# Fitting a minibinder to a bacterial DNA methylase

Our target is a DNA methylase from Gammaproteobacteria, possibly a single domain of it: MGKNITAQELGIDLVQGGEGALFKWLLASFLMGKRIRAQAAVQTYQVIVDRHGRDTPGKLAACSSQELVRMLGEGGYARYDESTAVRLLALANKLMDEYGGTVSAMSAASADRREFEKRLRDFNGIGPKTAEIFMAEAGEVLF

Our starting point is this 65-residue minibinder: SELQELYEQARKIFKILARILKENADNKDSPEVIEIRALYDEIIEITLELRRAIKEERRREEAQQ

This is the structural model for those sequences.
Amino acid sequence: MGKNITAQELGIDLVQGGEGALFKWLLASFLMGKRIRAQAAVQTYQVIVDRHGRDTPGKLAACSSQELVRMLGEGGYARYDESTAVRLLALANKLMDEYGGTVSAMSAASADRREFEKRLRDFNGIGPKTAEIFMAEAGEVLF
Amino acid sequence: SELQELYEQARKIFKILARILKENADNKDSPEVIEIRALYDEIIEITLELRRAIKEERRREEAQQ
Repeated sequence: MGKNITAQELGIDLVQGGEGALFKWLLASFLMGKRIRAQAAVQTYQVIVDRHGRDTPGKLAACSSQELVRMLGEGGYARYDESTAVRLLALANKLMDEYGGTVSAMSAASADRREFEKRLRDFNGIGPKTAEIFMAEAGEVLF
Repeated sequence: SELQELYEQARKIFKILARILKENADNKDSPEVIEIRALYDEIIEITLELRRAIKEERRREEAQQ
């Protein structure tokens, strides 16, 4: 369980922030769900979202793999950076292709929390830890 | 319950609109597709509101035990 960084600590308002907040939290959860130090995951989130403005699936998917590798390096997220960049692009594209670009649509497509978690786990690179982190704060908002 | 029935209808409408948007991905700028996208966004909101209302109904029923 440990001390995961909260959505509030990242400036993500899941209650009032709507779809933008949900996507940002998914991105943050993805980065925190790897075997990487929490500080590097947080810094990398801030690089991608705050420094480079890639705060929607469309904006993230517009990055080249090399741009994302550079951003991961800026945040100190160097281990597995090439595979992580590929998975970030795949995450953004799958959300756009299958769910109209929103986490809310994925929730609406799901009959319940369990089905939503199965859909989350279907994304390449989203394992049990990422799903756990995401649902700890987003679950009550969505279900 | 009536809320549960409305929720299931909202999910059916959501699926229809999602299919229409997928089938018209190449025509995103047409006025008709733009309007369908707006309805899609609205039905998502309605579906989630109904989900919350159902949760509140169940909570009140449990409190009466």

The site on the target includes a helical stretch bearing S104, A105, S107, A108 and A109, followed by the loop residues S110 and A111. Flanking it are D97 to G100 and the end of the chain, E140 to F143. The binder meets this surface with its first and second helices.

Every structure and outcome we discuss comes from computational prediction and an evaluation of the modelled interface, with nothing measured. Each design is compared with the baseline, the best sequence so far, which for now is the starting binder.

## 1. Positions 37 and 51

We begin with two replacements in the binder's second helix, R to P at position 37 and R to E at position 51. Predicted binding is far weaker than that of the baseline.

In the baseline, R37 hydrogen-bonds to the backbone of target G100. R51 bonds to the backbone of target S107, S110 and L142, also bonds to the S107 side chain, and rests against F143. The variant has no reliable bound pose. Proline can disrupt a helix and glutamate reverses the charge, but this design cannot separate their effects.

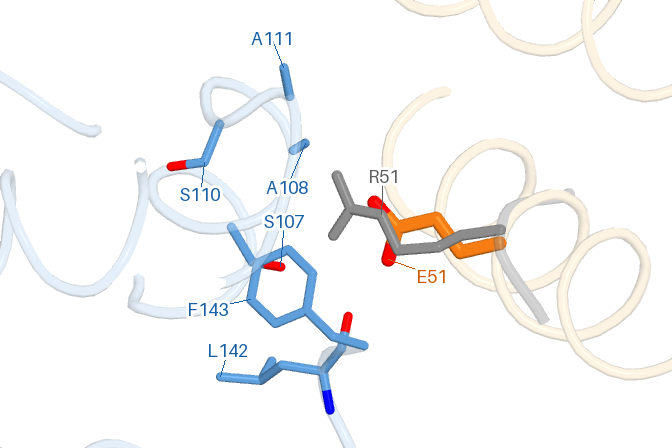
R to E at position 51, laid onto the earlier pose, with the old side chain gray, the new one orange, and target residues including S107, S110, L142 and F143 blue. Here and below, any dashes link polar atoms that lie close in one sampled model; a bond that most other predictions lack is treated as absent in the text.

## 2. Position 48

Introduced into this binder, L to T at position 48 is a large setback for predicted binding.

L48, on the second helix, lies against target S104. With threonine, the binder cannot be placed confidently. A shorter, more polar side chain probably covers that surface less well.

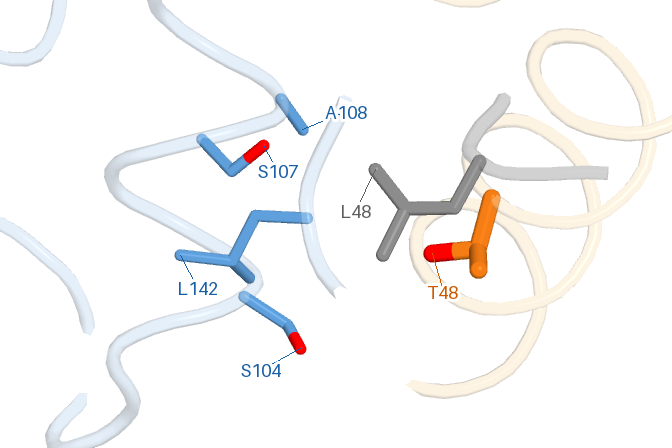
L to T at position 48, with target S104, S107, A108 and L142.

## 3. Position 51

With R to K at position 51, computed affinity falls steeply relative to the baseline.

The positive charge survives, yet the pose becomes uncertain. Arginine's flat guanidinium group can donate hydrogen bonds across a broad front, while lysine ends in a compact amino group. Charge alone seems insufficient to link target S107, S110 and L142.

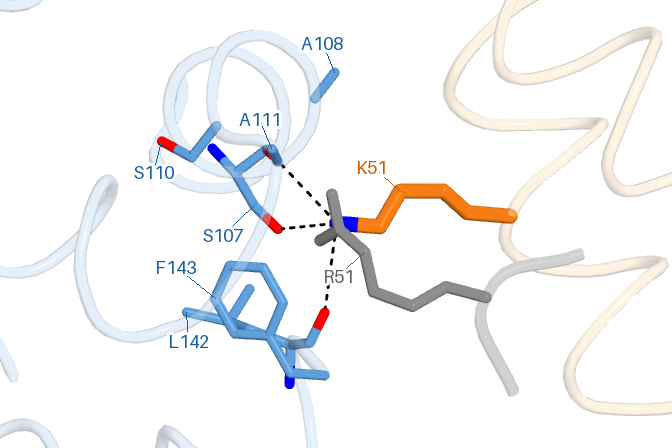
R to K at position 51, with target S107, S110, L142 and F143.

## 4. Position 51

For R to H at position 51, the model reports severely impaired binding.

No dependable pose emerges. Histidine can donate a hydrogen bond, but it is shorter and usually neutral, so it probably cannot span the target backbone groups that arginine reaches.

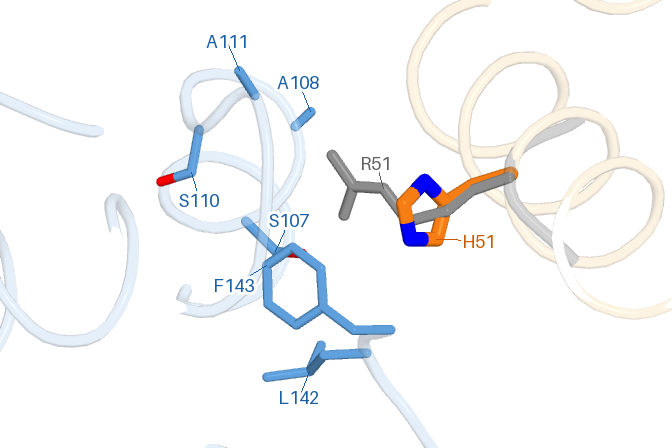
R to H at position 51, laid onto the earlier pose beside target S107, S110, L142 and F143.

## 5. Position 37

Next we assess R to E at position 37, and its predicted binding is weaker than the baseline's.

The arginine bonds to the backbone of target G100, whereas the glutamate variant has no settled placement. A carboxylate cannot donate a hydrogen bond, and it may be unwelcome in a region that includes the target's acidic D97 and E98.

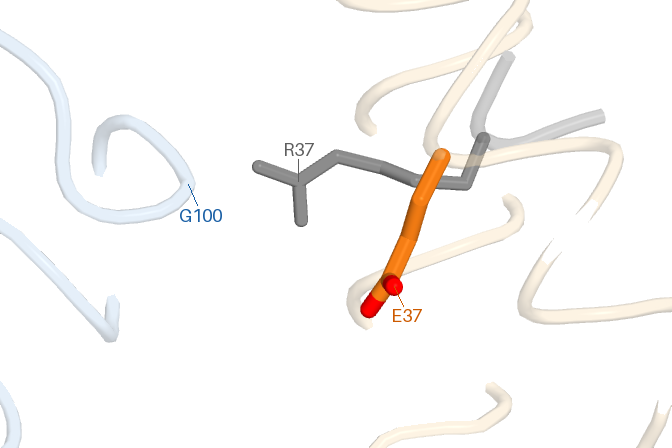
R to E at position 37, with target G100.

## 6. Position 14

The replacement F to Y at position 14 is a setback for modelled binding.

F14 projects from the first helix onto target A105, A108 and A109, a patch of small methyl groups. Tyrosine adds only a hydroxyl, yet the pose becomes doubtful. That polar tip may be hard to accommodate against a nonpolar surface.

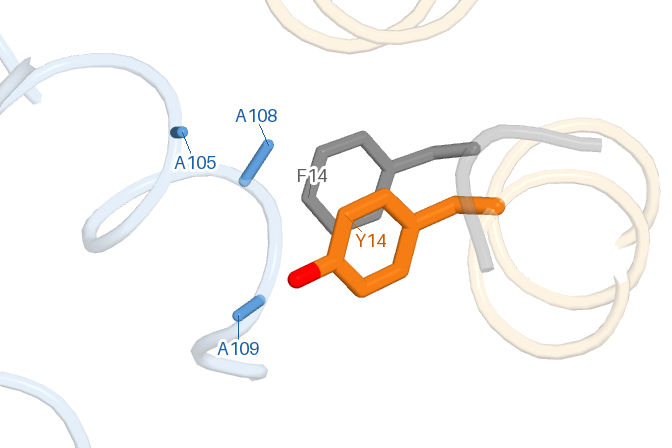
F to Y at position 14, with target A105, A108 and A109.

## 7. Position 51

With R to V at position 51, expected affinity drops a long way.

The model finds no convincing arrangement for this complex. Valine is short and has no side-chain donor, so it presumably can neither reproduce arginine's hydrogen bonds nor extend to target F143.

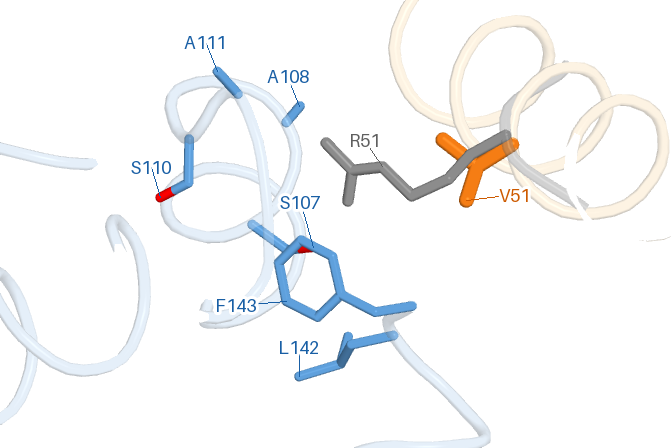
R to V at position 51, overlaid on the earlier pose with target S107, S110, L142 and F143.

## 8. Position 11

The prediction for R to W at position 11 is greatly impaired binding.

R11, on the first helix, bonds to the backbone of target A108 and A109 and leans on A111. Carbonyls at the end of a helix are natural partners for a positive donor. Tryptophan leaves the pose unresolved, perhaps because its rigid, neutral ring cannot fill that role.

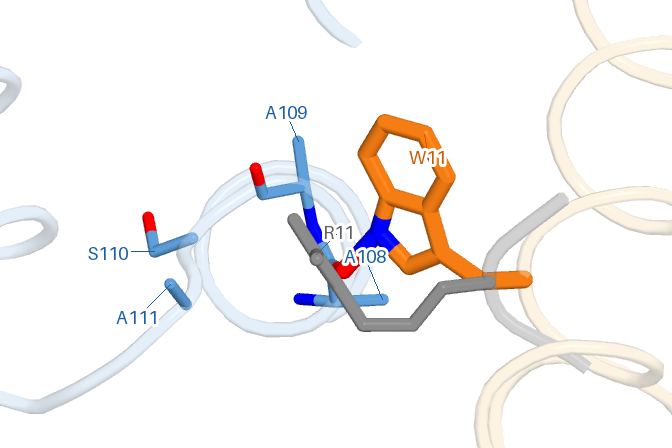
R to W at position 11, with target A108, A109, S110 and A111.

## 9. Position 44

Now consider I to F at position 44, where computed binding is much weaker than the baseline's.

I44, on the second helix, sits against target S104, A105 and A108. With phenylalanine there is no trustworthy pose. Those small target residues let the helices approach closely, and a large ring may crowd the gap.

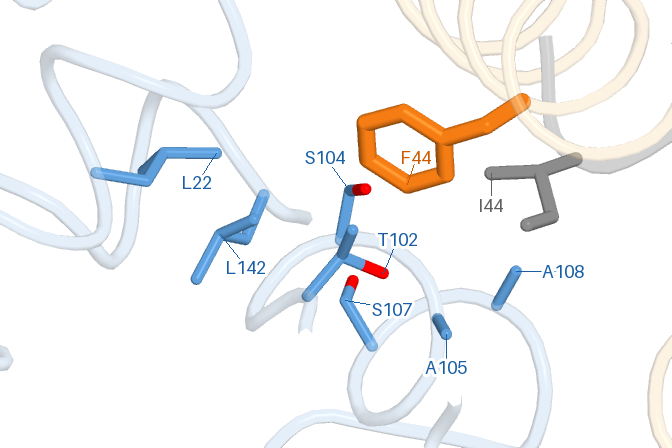
I to F at position 44, with target residues including S104, A105, S107 and A108.

## 10. Position 11

Introducing R to Y at position 11 deals predicted binding a heavy blow.

Arginine's bonds to target A108 and A109 give way to an uncertain placement. Like tryptophan, tyrosine offers a ring and a neutral donor. Together, the results suggest that this spot prefers arginine's flexible reach and charge.

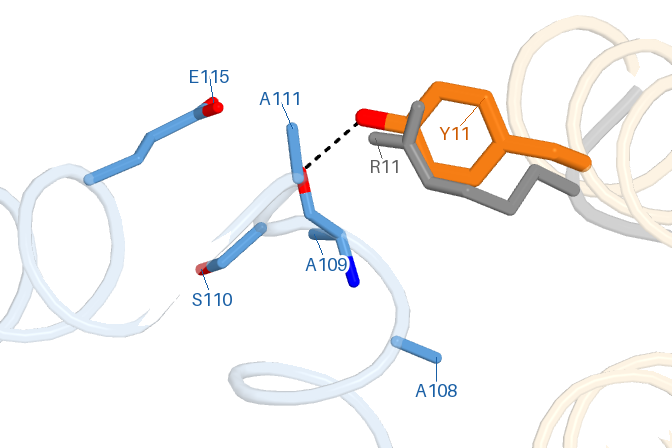
R to Y at position 11, with target A108 through A111 and E115.

## 11. Position 51

With R to F at position 51, modelled affinity falls sharply.

A phenyl ring could in principle lie against target F143, as arginine does, but no firm pose results. Since neither charge, a polar ring nor a nonpolar side chain substitutes here, arginine's hydrogen-bonding geometry is the likely requirement.

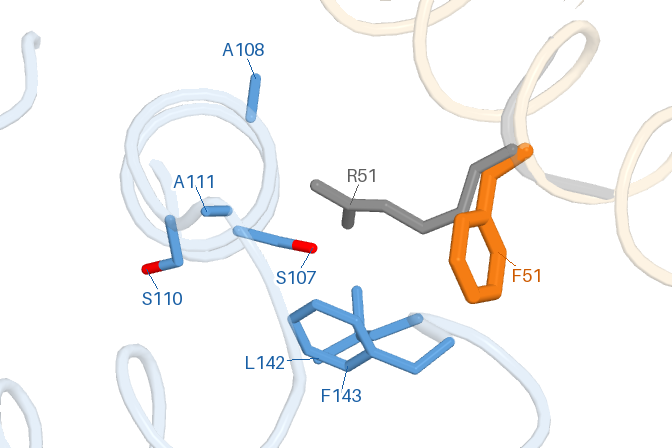
R to F at position 51, placed on the earlier pose with target S107, S110, L142 and F143.

## 12. Position 14

For F to W at position 14, the model indicates impaired binding.

Phenylalanine's fit over target A105, A108 and A109 has no reliable counterpart in this variant. Tryptophan is larger and carries a polar NH, and either feature may suit the alanine patch poorly.

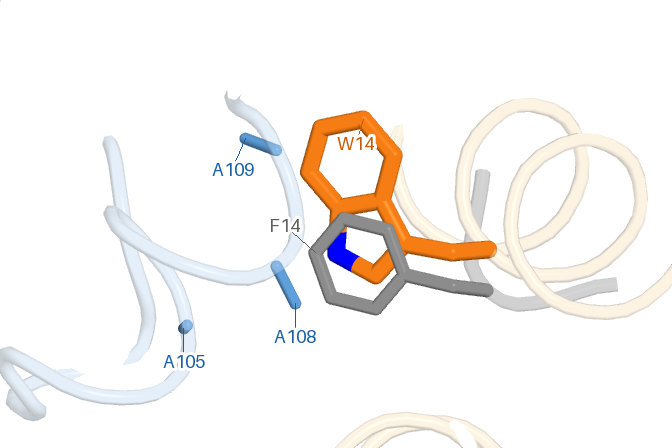
F to W at position 14, with target A105, A108 and A109.

## 13. Position 55

We turn to K to M at position 55, whose predicted binding is far below the baseline's.

K55, on the second helix, forms a salt bridge with target E140, bonds to the backbone of F143 and lies against that residue. With methionine, the model cannot position the binder securely. The two side chains have similar reach, which points to the charged amino group as the important part.

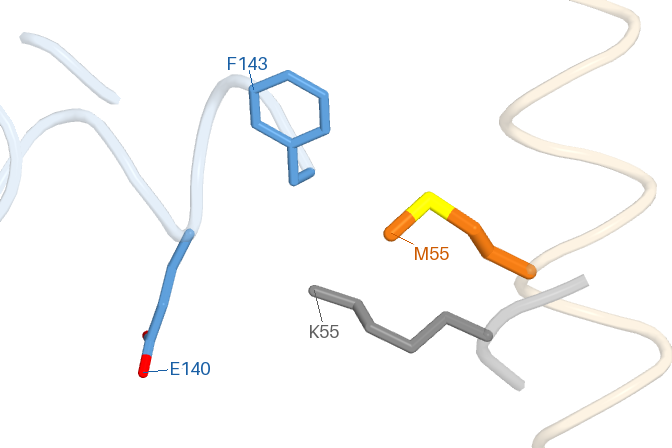
K to M at position 55, with target E140 and F143.

## 14. Position 37

Introduced into the binder, R to K at position 37 is an improvement for predicted binding.

Arginine's bond to the backbone of target G100 disappears, and lysine makes no consistent target contact in this model. It keeps the positive charge that glutamate reverses, but the contacts do not explain the gain. K37 is carried forward in the new baseline.

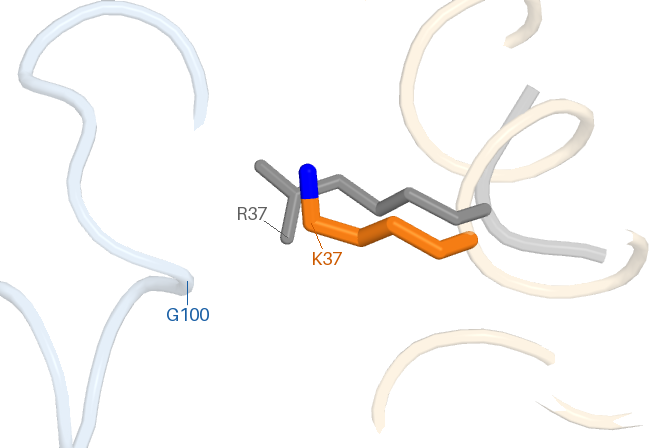
R to K at position 37, with target G100.

## 15. Positions 14 and 44

With F to V at position 14 and I to T at position 44 together, computed affinity rises above the baseline.

V14 still touches target A108 and A109 but gives up A105. T44 keeps target S104 and A105 but gives up A108. Elsewhere, binder K37 settles against target G100, and binder K15 meets target A109 while approaching the like-charged R119.

The smaller side chains may let the binder seat differently, although this comparison cannot credit either one. Both join K37 in the baseline.

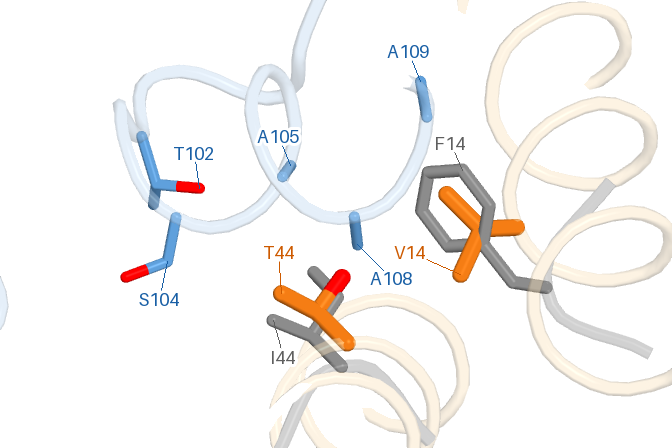
F to V at position 14 and I to T at position 44, with target S104, A105, A108 and A109.

## 16. Position 14

The model's verdict on V to Y at position 14 is badly impaired binding.

Tyrosine retains valine's contacts with target A108 and A109 and adds a hydrogen bond to the backbone of A105. Binder K15 leaves target A109 and R119. A new hydrogen bond is no guarantee of a gain: it may not repay the cost of stripping water from the hydroxyl. Tyrosine has now fared poorly in both backgrounds.

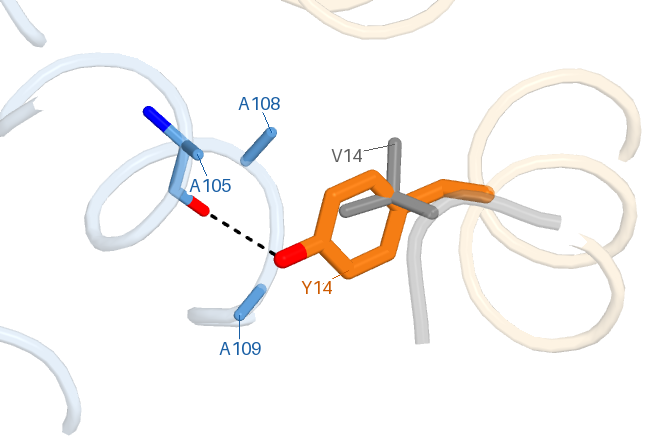
V to Y at position 14, with target A105, A108 and A109.

## 17. Position 14

Here we assess V to A at position 14, and its expected binding is much weaker than the baseline's.

Where valine touches target A108 and A109, alanine has no lasting contact. Binder R11 also loses a bond to the backbone of target S110, and K15 again leaves A109 and R119. A lone methyl group appears too small to cover the patch.

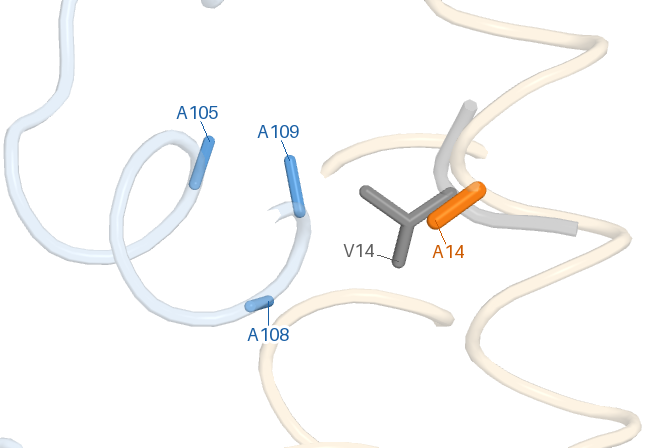
V to A at position 14, with target A105, A108 and A109.

## 18. Position 14

The replacement V to F at position 14 is an improvement for modelled binding, and this design becomes the baseline.

Phenylalanine keeps target A108 and A109 and recovers A105, probably giving fuller nonpolar coverage. The R11 and K15 contacts lost with alanine are lost here too, so they seem dispensable.

This sequence differs from design 14 only at position 44, and it stands above that design by way of design 15. We can therefore credit I to T with a predicted gain, perhaps because threonine fits the close approach better.

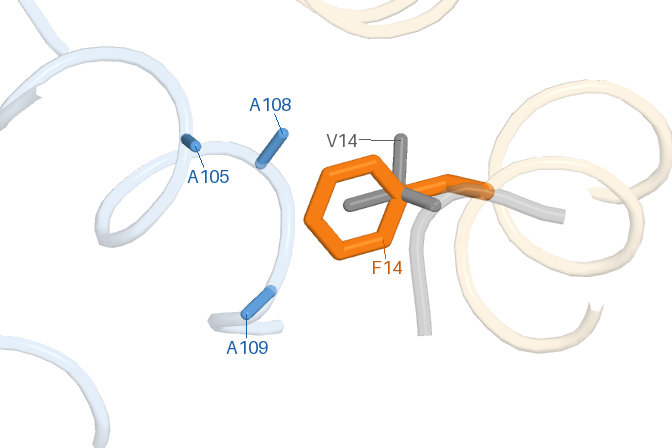
V to F at position 14, with target A105, A108 and A109.

## What this target wants

The best design overall is design 18: SELQELYEQARKIFKILARILKENADNKDSPEVIEIKALYDEITEITLELRRAIKEERRREEAQQ

It carries R to K at position 37 and I to T at position 44. Its predicted binding is far better than the starting binder's, and its interface is modelled with confidence.

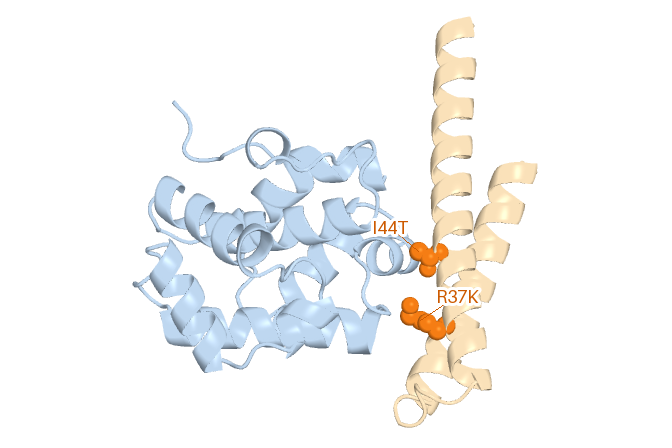
The whole final complex, with the target pale blue, the binder pale orange, and the side chains that differ from the start as orange spheres.

At the center, the predictions favor close packing on the target's small serines and alanines. Binder position 14 does best with phenylalanine over A105, A108 and A109. Valine serves less well, alanine seems too small, and tyrosine and tryptophan are disfavored. Position 44 prefers compact threonine against S104 and A105, and rejects phenylalanine. Position 48 favors leucine over threonine, and in the final model it touches S104, S107 and A108.

Around that center, the predictions favor positive hydrogen-bond donors. Binder R51 links the backbone of target S107, S110 and L142, and every alternative tried, even lysine, is heavily penalized. R11 engages the backbone of A108 and A109, where aromatic replacements fare badly. K55 pairs with E140 and F143 and appears to need its charged tip. Position 37 prefers lysine, which in the final model bonds to the G100 backbone, and glutamate is best avoided there.

Binder Y40 bonds to the backbone of target Y99, T47 rests on A108, and R59 forms a salt bridge with E140, but these positions remain untested. Overall, the predictions favor a snug center without excess bulk, bordered by arginines and lysines that reach the target's exposed backbone and E140.